# Designing a nanobody against DNA polymerase III subunit psi

The nanobody covers a helical surface on DNA polymerase III subunit psi from Haemophilus influenzae. A stretch from the middle of the target chain meets one near its C-terminus there, presenting a mix of hydrophobic, polar and charged side chains.

Target sequence: MNRRDLLLQEMGISQWELYRPEVLQGSVGISVAENIRLITVSDENISSSPLLADVLLSLNLKKENCLCLNYDQIQHMECKQPIRYWLLSENSDQIDRTLPFCKQAEQVYRSPSWQQFQSNHQAKRALWQQIQQP

Starting nanobody: QVQLVESGGGLVQPGGSLRLSCAASGFDFSKFDMNWVRQPPGKGLEWVSDIKKDNGETTYVDSVEGRFTIIRDNDKKMVYLQMTSLKTEDTAVYYCAKDSGFQFPARSAHEGQGTQVTVSS

The predicted pose of the binder on its target:
Amino acid sequence: MNRRDLLLQEMGISQWELYRPEVLQGSVGISVAENIRLITVSDENISSSPLLADVLLSLNLKKENCLCLNYDQIQHMECKQPIRYWLLSENSDQIDRTLPFCKQAEQVYRSPSWQQFQSNHQAKRALWQQIQQP
Amino acid sequence: QVQLVESGGGLVQPGGSLRLSCAASGFDFSKFDMNWVRQPPGKGLEWVSDIKKDNGETTYVDSVEGRFTIIRDNDKKMVYLQMTSLKTEDTAVYYCAKDSGFQFPARSAHEGQGTQVTVSS
Repeated sequence: MNRRDLLLQEMGISQWELYRPEVLQGSVGISVAENIRLITVSDENISSSPLLADVLLSLNLKKENCLCLNYDQIQHMECKQPIRYWLLSENSDQIDRTLPFCKQAEQVYRSPSWQQFQSNHQAKRALWQQIQQP
Repeated sequence: QVQLVESGGGLVQPGGSLRLSCAASGFDFSKFDMNWVRQPPGKGLEWVSDIKKDNGETTYVDSVEGRFTIIRDNDKKMVYLQMTSLKTEDTAVYYCAKDSGFQFPARSAHEGQGTQVTVSS
């Protein structure tokens, strides 16, 4: 347990309270910053993972070029620039239903859930093969 | 300190051959899958091939299948990439990288300087 977690616990703030999916309810236009070139879509929080940083290196991108959304949030975003999307889910129907919301898609990558991706060598190779295809 | 030293690159004509070498030190070589990755001019890192630590099984990206061969020598802590039938699209800086099976090997690729392969007439 790190020092930050201890401080949050002392203030009575739960990490669960920092995420409120209803905040995006009925709202149009999460406006995506123009420097965003990759959007990840996952119901797990992947934004702080060193593994995500490694994937970004393969795309010649930096952390500030990546926006991490869940499957509810992507339904409410708007963007002007071409974007690469990376959809992570065990449910192929969820992925398929999400494709219409991938606005201005340059490429769309598909992987298993983040939990599975982290420990699955074949999933990592499959992602790289998708990145390398036109 | 982990060190990966790539060598064997150069200028070659289309259809030519090269053999890349990677000398590894500073880690338990036998516990890692080994990879070749490459960076074409102005692009990100591309995975090329890997060779498994356990059984020596090899895999390749489709574009190099049948032309490239990855080899490891655990006693000498060496990884090789035998390249034949080279094409202009194979032009890149080539890096070797280690992978424990739980990491994306792009992180390890920058532990070496890489070796430049240029395929040009």

All structures and binding effects described here are computed predictions, not laboratory measurements. Residues are numbered sequentially along each chain rather than by an antibody scheme. Each variant is made from the best design so far and compared with it, beginning with a starting nanobody that cannot be placed reliably on the target.

## P105->L

With P105->L, in the binder's CDR3 loop, predicted affinity stays just as poor. Leucine frees the backbone from proline's ring and offers a larger hydrophobic side chain, but the nanobody still finds no definite position. The starting design is retained.

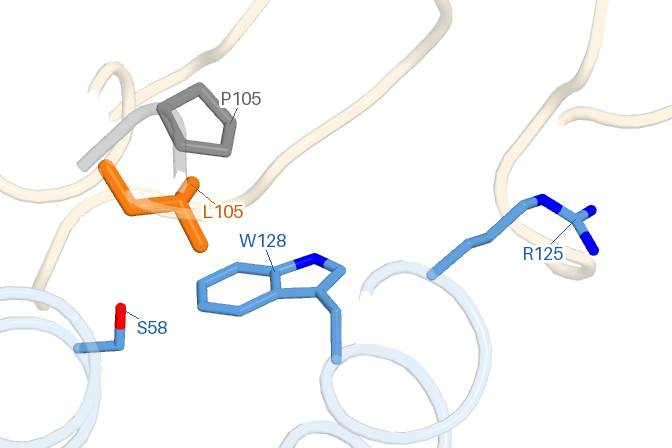
P105->L near target S58, R125 and W128, with the old side chain in gray, the new one in orange and target residues in blue. Here and below, any dashes link polar atoms that lie close in one sampled model; a bond that most other predictions lack is treated as absent in the text.

## G101->E, F102->S, Q103->G and P105->L

When G101->E, F102->S, Q103->G and P105->L are made together in CDR3, predicted affinity rises sharply. A defined interface appears. Binder S102 rests against target L51, hydrogen bonds to D54 and makes a backbone hydrogen bond with K124. Binder L105 lies against target W128 and forms a backbone hydrogen bond with it. Binder G103 only grazes target K124 and R125, while E101 has no lasting partner.

Leucine at 105 is insufficient alone, and glycine's flexibility at 103 may help the loop settle, but no single change can take the credit. All four are carried forward.

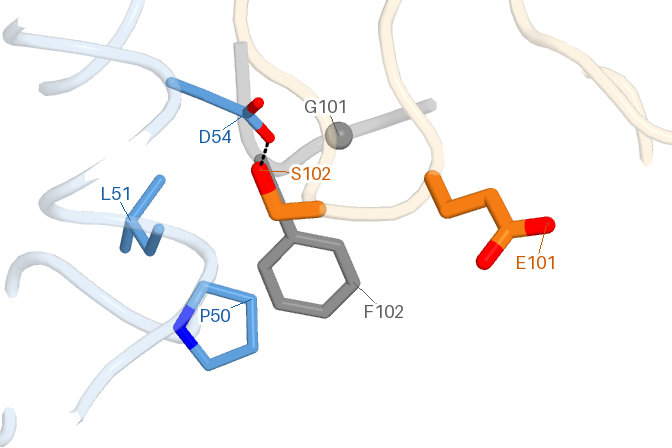
F102->S and G101->E beside target P50, L51 and D54, with the old binder superimposed on the new pose.

## N35->E

Predicted affinity falls with N35->E, at the end of the binder's CDR1. Asparagine's hydrogen bond to target R125 becomes a salt bridge, but binder D99 loses its own salt bridge to that arginine, suggesting that the acids compete. Binder F104 and R107 also part from target I131 and L57, respectively, although binder A106 gains contact with S58. N35 stays.

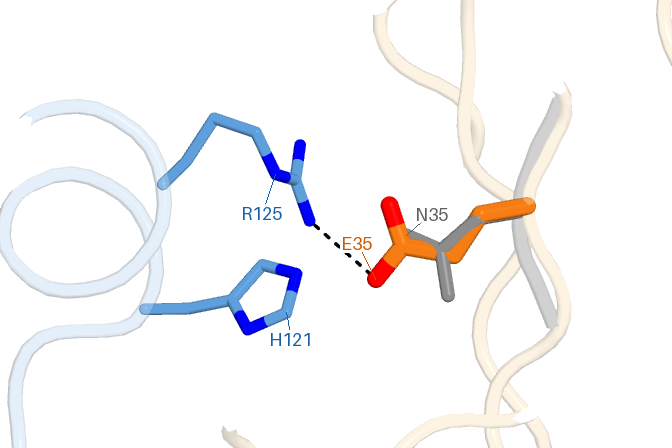
N35->E with target H121 and R125.

## L105->R

L105->R makes predicted affinity fall steeply. The arginine still lies against target W128 and adds a backbone hydrogen bond to S58, but it brings a positive charge close to target R125. Binder L45 loses target W128, and binder F104 loses I131. Charge repulsion and lost hydrophobic packing probably outweigh the gains, which include binder R107 reaching target S58 and N60. Leucine is kept.

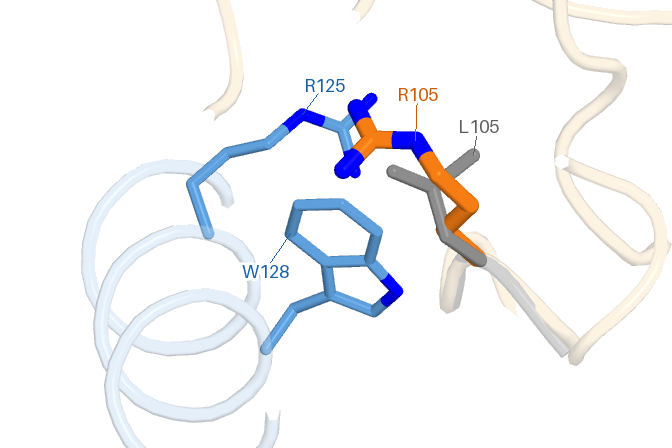
L105->R beside target R125 and W128.

## D50->H, S102->M, F104->Q and R107->L

This variant combines D50->H, S102->M, F104->Q and R107->L, and predicted affinity falls a long way. The binder no longer has a dependable placement.

In the best design so far, binder D50 in CDR2 forms a salt bridge with target R125 and a hydrogen bond with H121. Binder F104 nestles among target residues including L51, V55, F117, L127 and W128, while binder S102 bonds to D54 and binder R107 touches L57. Removing the acid and putting a polar amide into a hydrophobic pocket are both plausible causes, though their effects cannot be separated. None of the changes is kept.

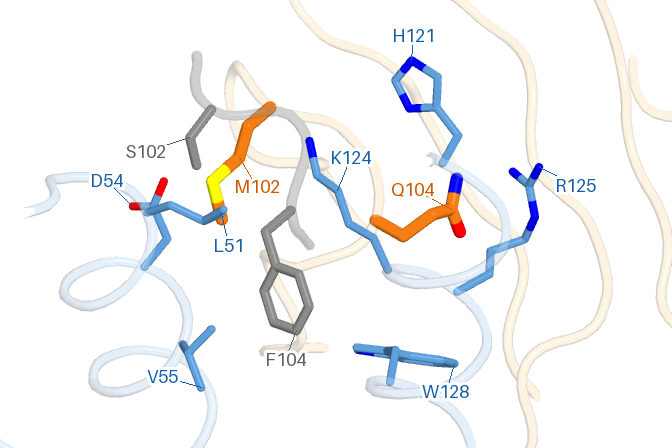
F104->Q and S102->M among target L51, D54, V55, K124 and W128.

## K52->L, S102->F, G103->T and L105->F

Together, K52->L, S102->F, G103->T and L105->F bring a large fall in predicted affinity. Binder K52 has only a glancing contact with target H121 to lose, but the other changes add bulk where CDR3 meets target L51, D54, K124 and W128. Crowding is possible, although the new placement is too uncertain to identify a cause. The set is dropped.

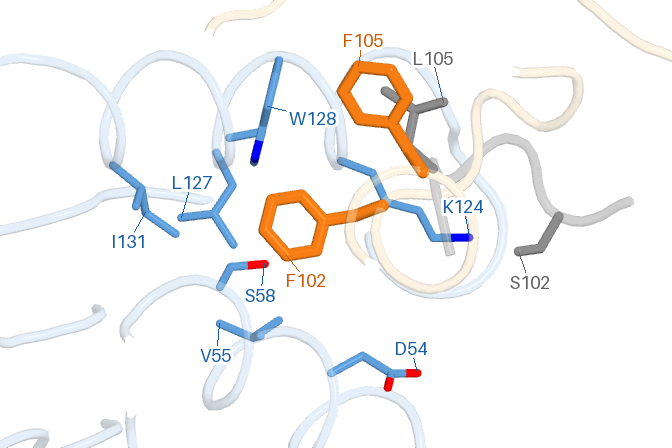
S102->F and L105->F near target D54, S58, K124 and W128, with the old binder overlaid on the new pose.

## K52->R

Predicted affinity rises with K52->R in CDR2. Where lysine merely brushes target H121, arginine lies against it and forms a hydrogen bond. The charge is unchanged, so the gain likely comes from the longer reach and flat, hydrogen-bonding end of arginine. R52 joins the best design so far.

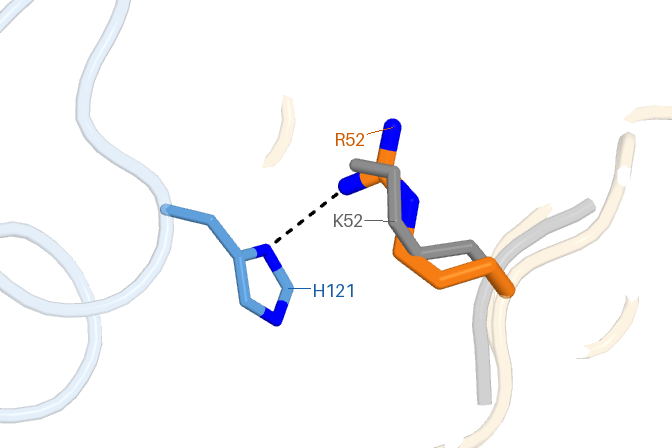
K52->R next to target H121.

## S100->Y, S102->V, L105->I and A109->V

After S100->Y, S102->V, L105->I and A109->V, predicted affinity falls heavily, and the complex becomes ill defined. Both binder serines hydrogen bond to target D54 beforehand. Valine has no hydroxyl to offer, and tyrosine holds its hydroxyl much farther out. The changes at 105 and 109 also put beta-branched side chains near target W128. Any of these could contribute, and all are discarded.

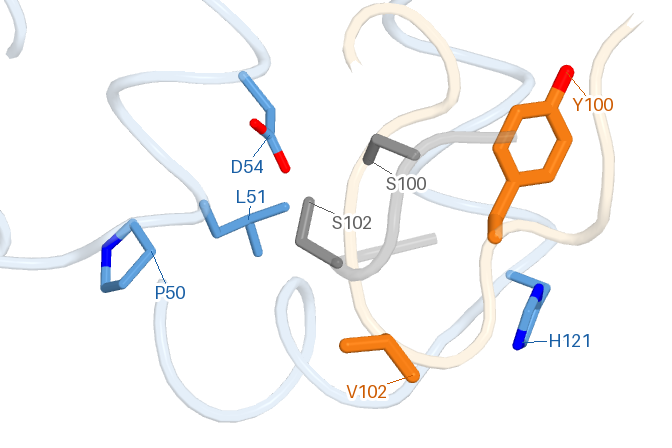
S102->V and S100->Y with target P50, L51, D54 and H121.

## S102->F

On its own, S102->F makes predicted affinity rise. Phenylalanine gives up the hydrogen bond to target D54, but covers P50 as well as L51 and preserves the backbone bond to K124. The wider hydrophobic contact seems to repay that loss, even though binder F104 slips away from target L51.

F102 is carried forward. This restores the starting residue and shows that a useful side chain can be hidden within an unfavorable group of changes.

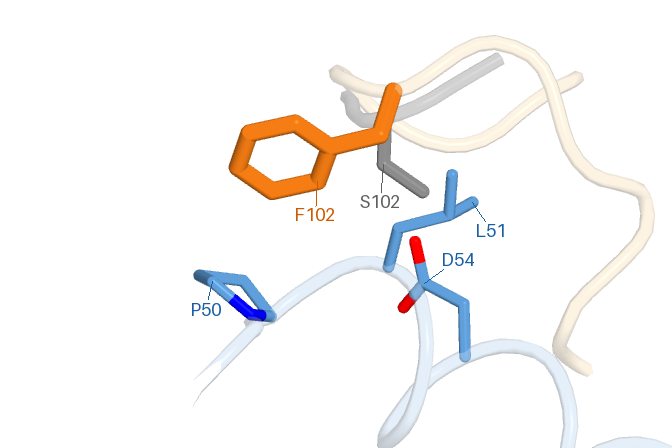
S102->F beside target P50, L51 and D54.

## D99->Y, F102->Y, L105->S and A106->F

With D99->Y, F102->Y, L105->S and A106->F, predicted affinity falls markedly. Target R125 loses its salt bridge to binder D99 and its hydrogen bond to N35. Binder Y102 keeps target P50 but leaves L51 and K124.

The loop also trades partners: binder residue 105 moves from target W128 to D54, while 106 leaves D54, L57 and S58 for W128. New hydrogen bonds to D54 apparently cannot offset this rearrangement. The best design so far stands.

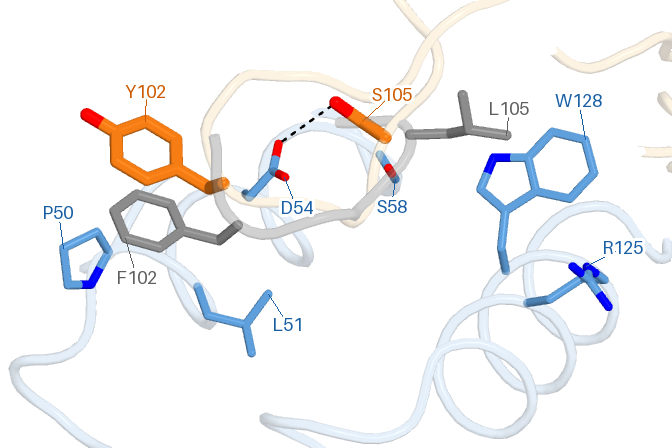
F102->Y and L105->S among target P50, L51, D54, R125 and W128.

## A109->P

A109->P, late in CDR3, gives a slight rise in predicted affinity. Both residues rest against target W128, so the contacts do not explain the difference, though proline may stiffen the loop. P109 is kept.

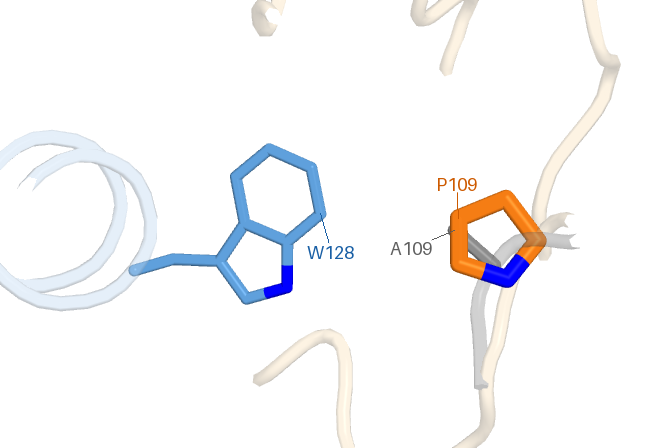
A109->P next to target W128.

## N35->E alongside R52, F102 and P109

In this background, N35->E leaves predicted affinity about level. Glutamate again forms a salt bridge with target R125 and now also presses against it. Meanwhile, binder D50 loses its packing with R125, R52 its hydrogen bond to H121, and P109 its contact with W128. Gains and losses appear to cancel, and N35 remains.

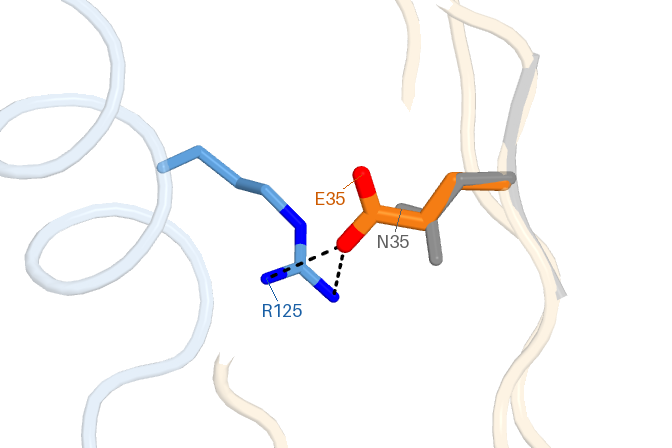
N35->E beside target R125.

## L105->F

Predicted affinity falls sharply with L105->F. The ring still touches target W128, but the backbone hydrogen bond is gone. Binder R52 also separates from target H121, and binder A106 from D54. The bulkier side chain may shift the binder enough to disturb distant contacts. L105 stays.

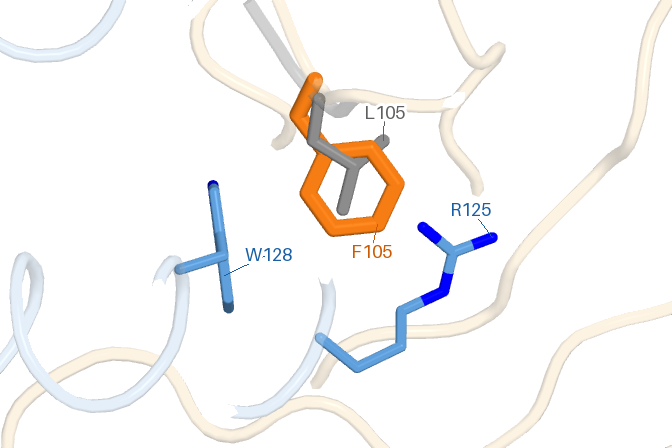
L105->F with target R125 and W128.

## L105->P

Restoring the starting residue through L105->P makes predicted affinity fall. Proline retains the packing and backbone bond with target W128. However, neighboring binder A106 loses its main-chain hydrogen bond to target S58, and binder D50 no longer packs against R125. Proline's restricted backbone may distort the loop, and leucine is retained.

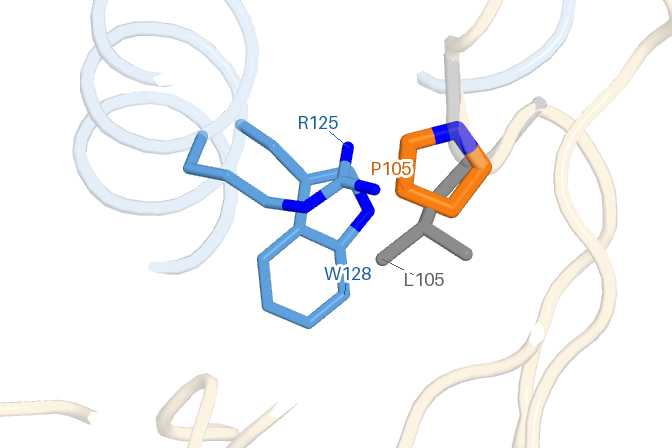
L105->P near target R125 and W128.

## D50->T

With D50->T, predicted affinity falls. Threonine hydrogen bonds to target R125 but lacks aspartate's salt bridge and packing, which suggests that negative charge matters here. A new contact between binder R107 and target L57 does not make up the difference. D50 stays.

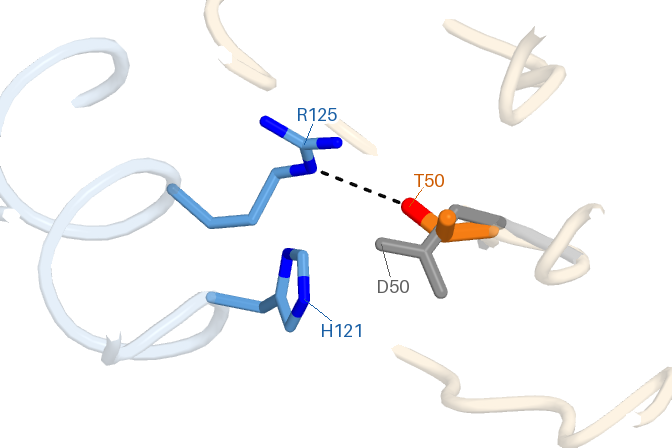
D50->T beside target H121 and R125.

## The resulting design

The best design overall carries K52->R, G101->E, Q103->G, P105->L and A109->P. Its predicted affinity is far above that of the start, and its interface is modelled with confidence.

Final sequence: QVQLVESGGGLVQPGGSLRLSCAASGFDFSKFDMNWVRQPPGKGLEWVSDIRKDNGETTYVDSVEGRFTIIRDNDKKMVYLQMTSLKTEDTAVYYCAKDSEFGFLARSPHEGQGTQVTVSS

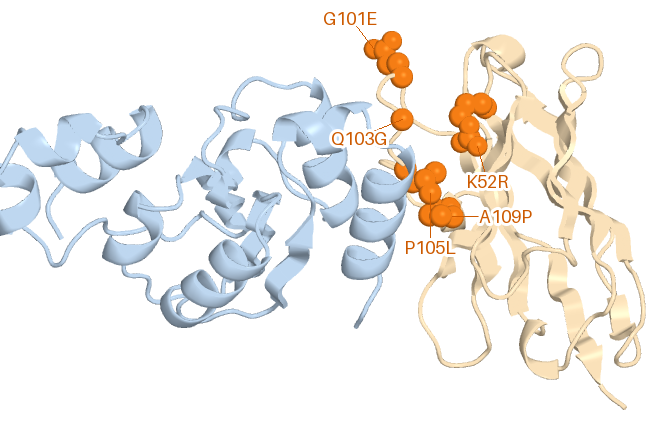
The whole final complex, with the target in pale blue, the binder in pale orange and side chains that differ from the start as orange spheres.

## What this target wants from a binder

The predictions favor a CDR3 with a hydrophobic center. Binder F104 fills the pocket lined by target L51, V55, F117, L127 and W128, and F102 covers P50 and L51. Leucine is the best residue tried at 105, where it surrounds target W128 together with binder P109 and framework residues V37, L45 and W47. Small binder residues S100, G103 and A106 supply hydrogen bonds to target D54, R125 and S58, respectively, though neither they nor F104 are tested singly.

On the polar side, the predictions favor aspartates at binder 50 and 99 around target R125, with asparagine sufficient at 35, and arginine at 52 to reach H121. They give no reward for another acid at 35, and they disfavor threonine at 50 and arginine, phenylalanine or proline at 105. Combined changes that make 104 polar or enlarge the small loop residues also fare poorly.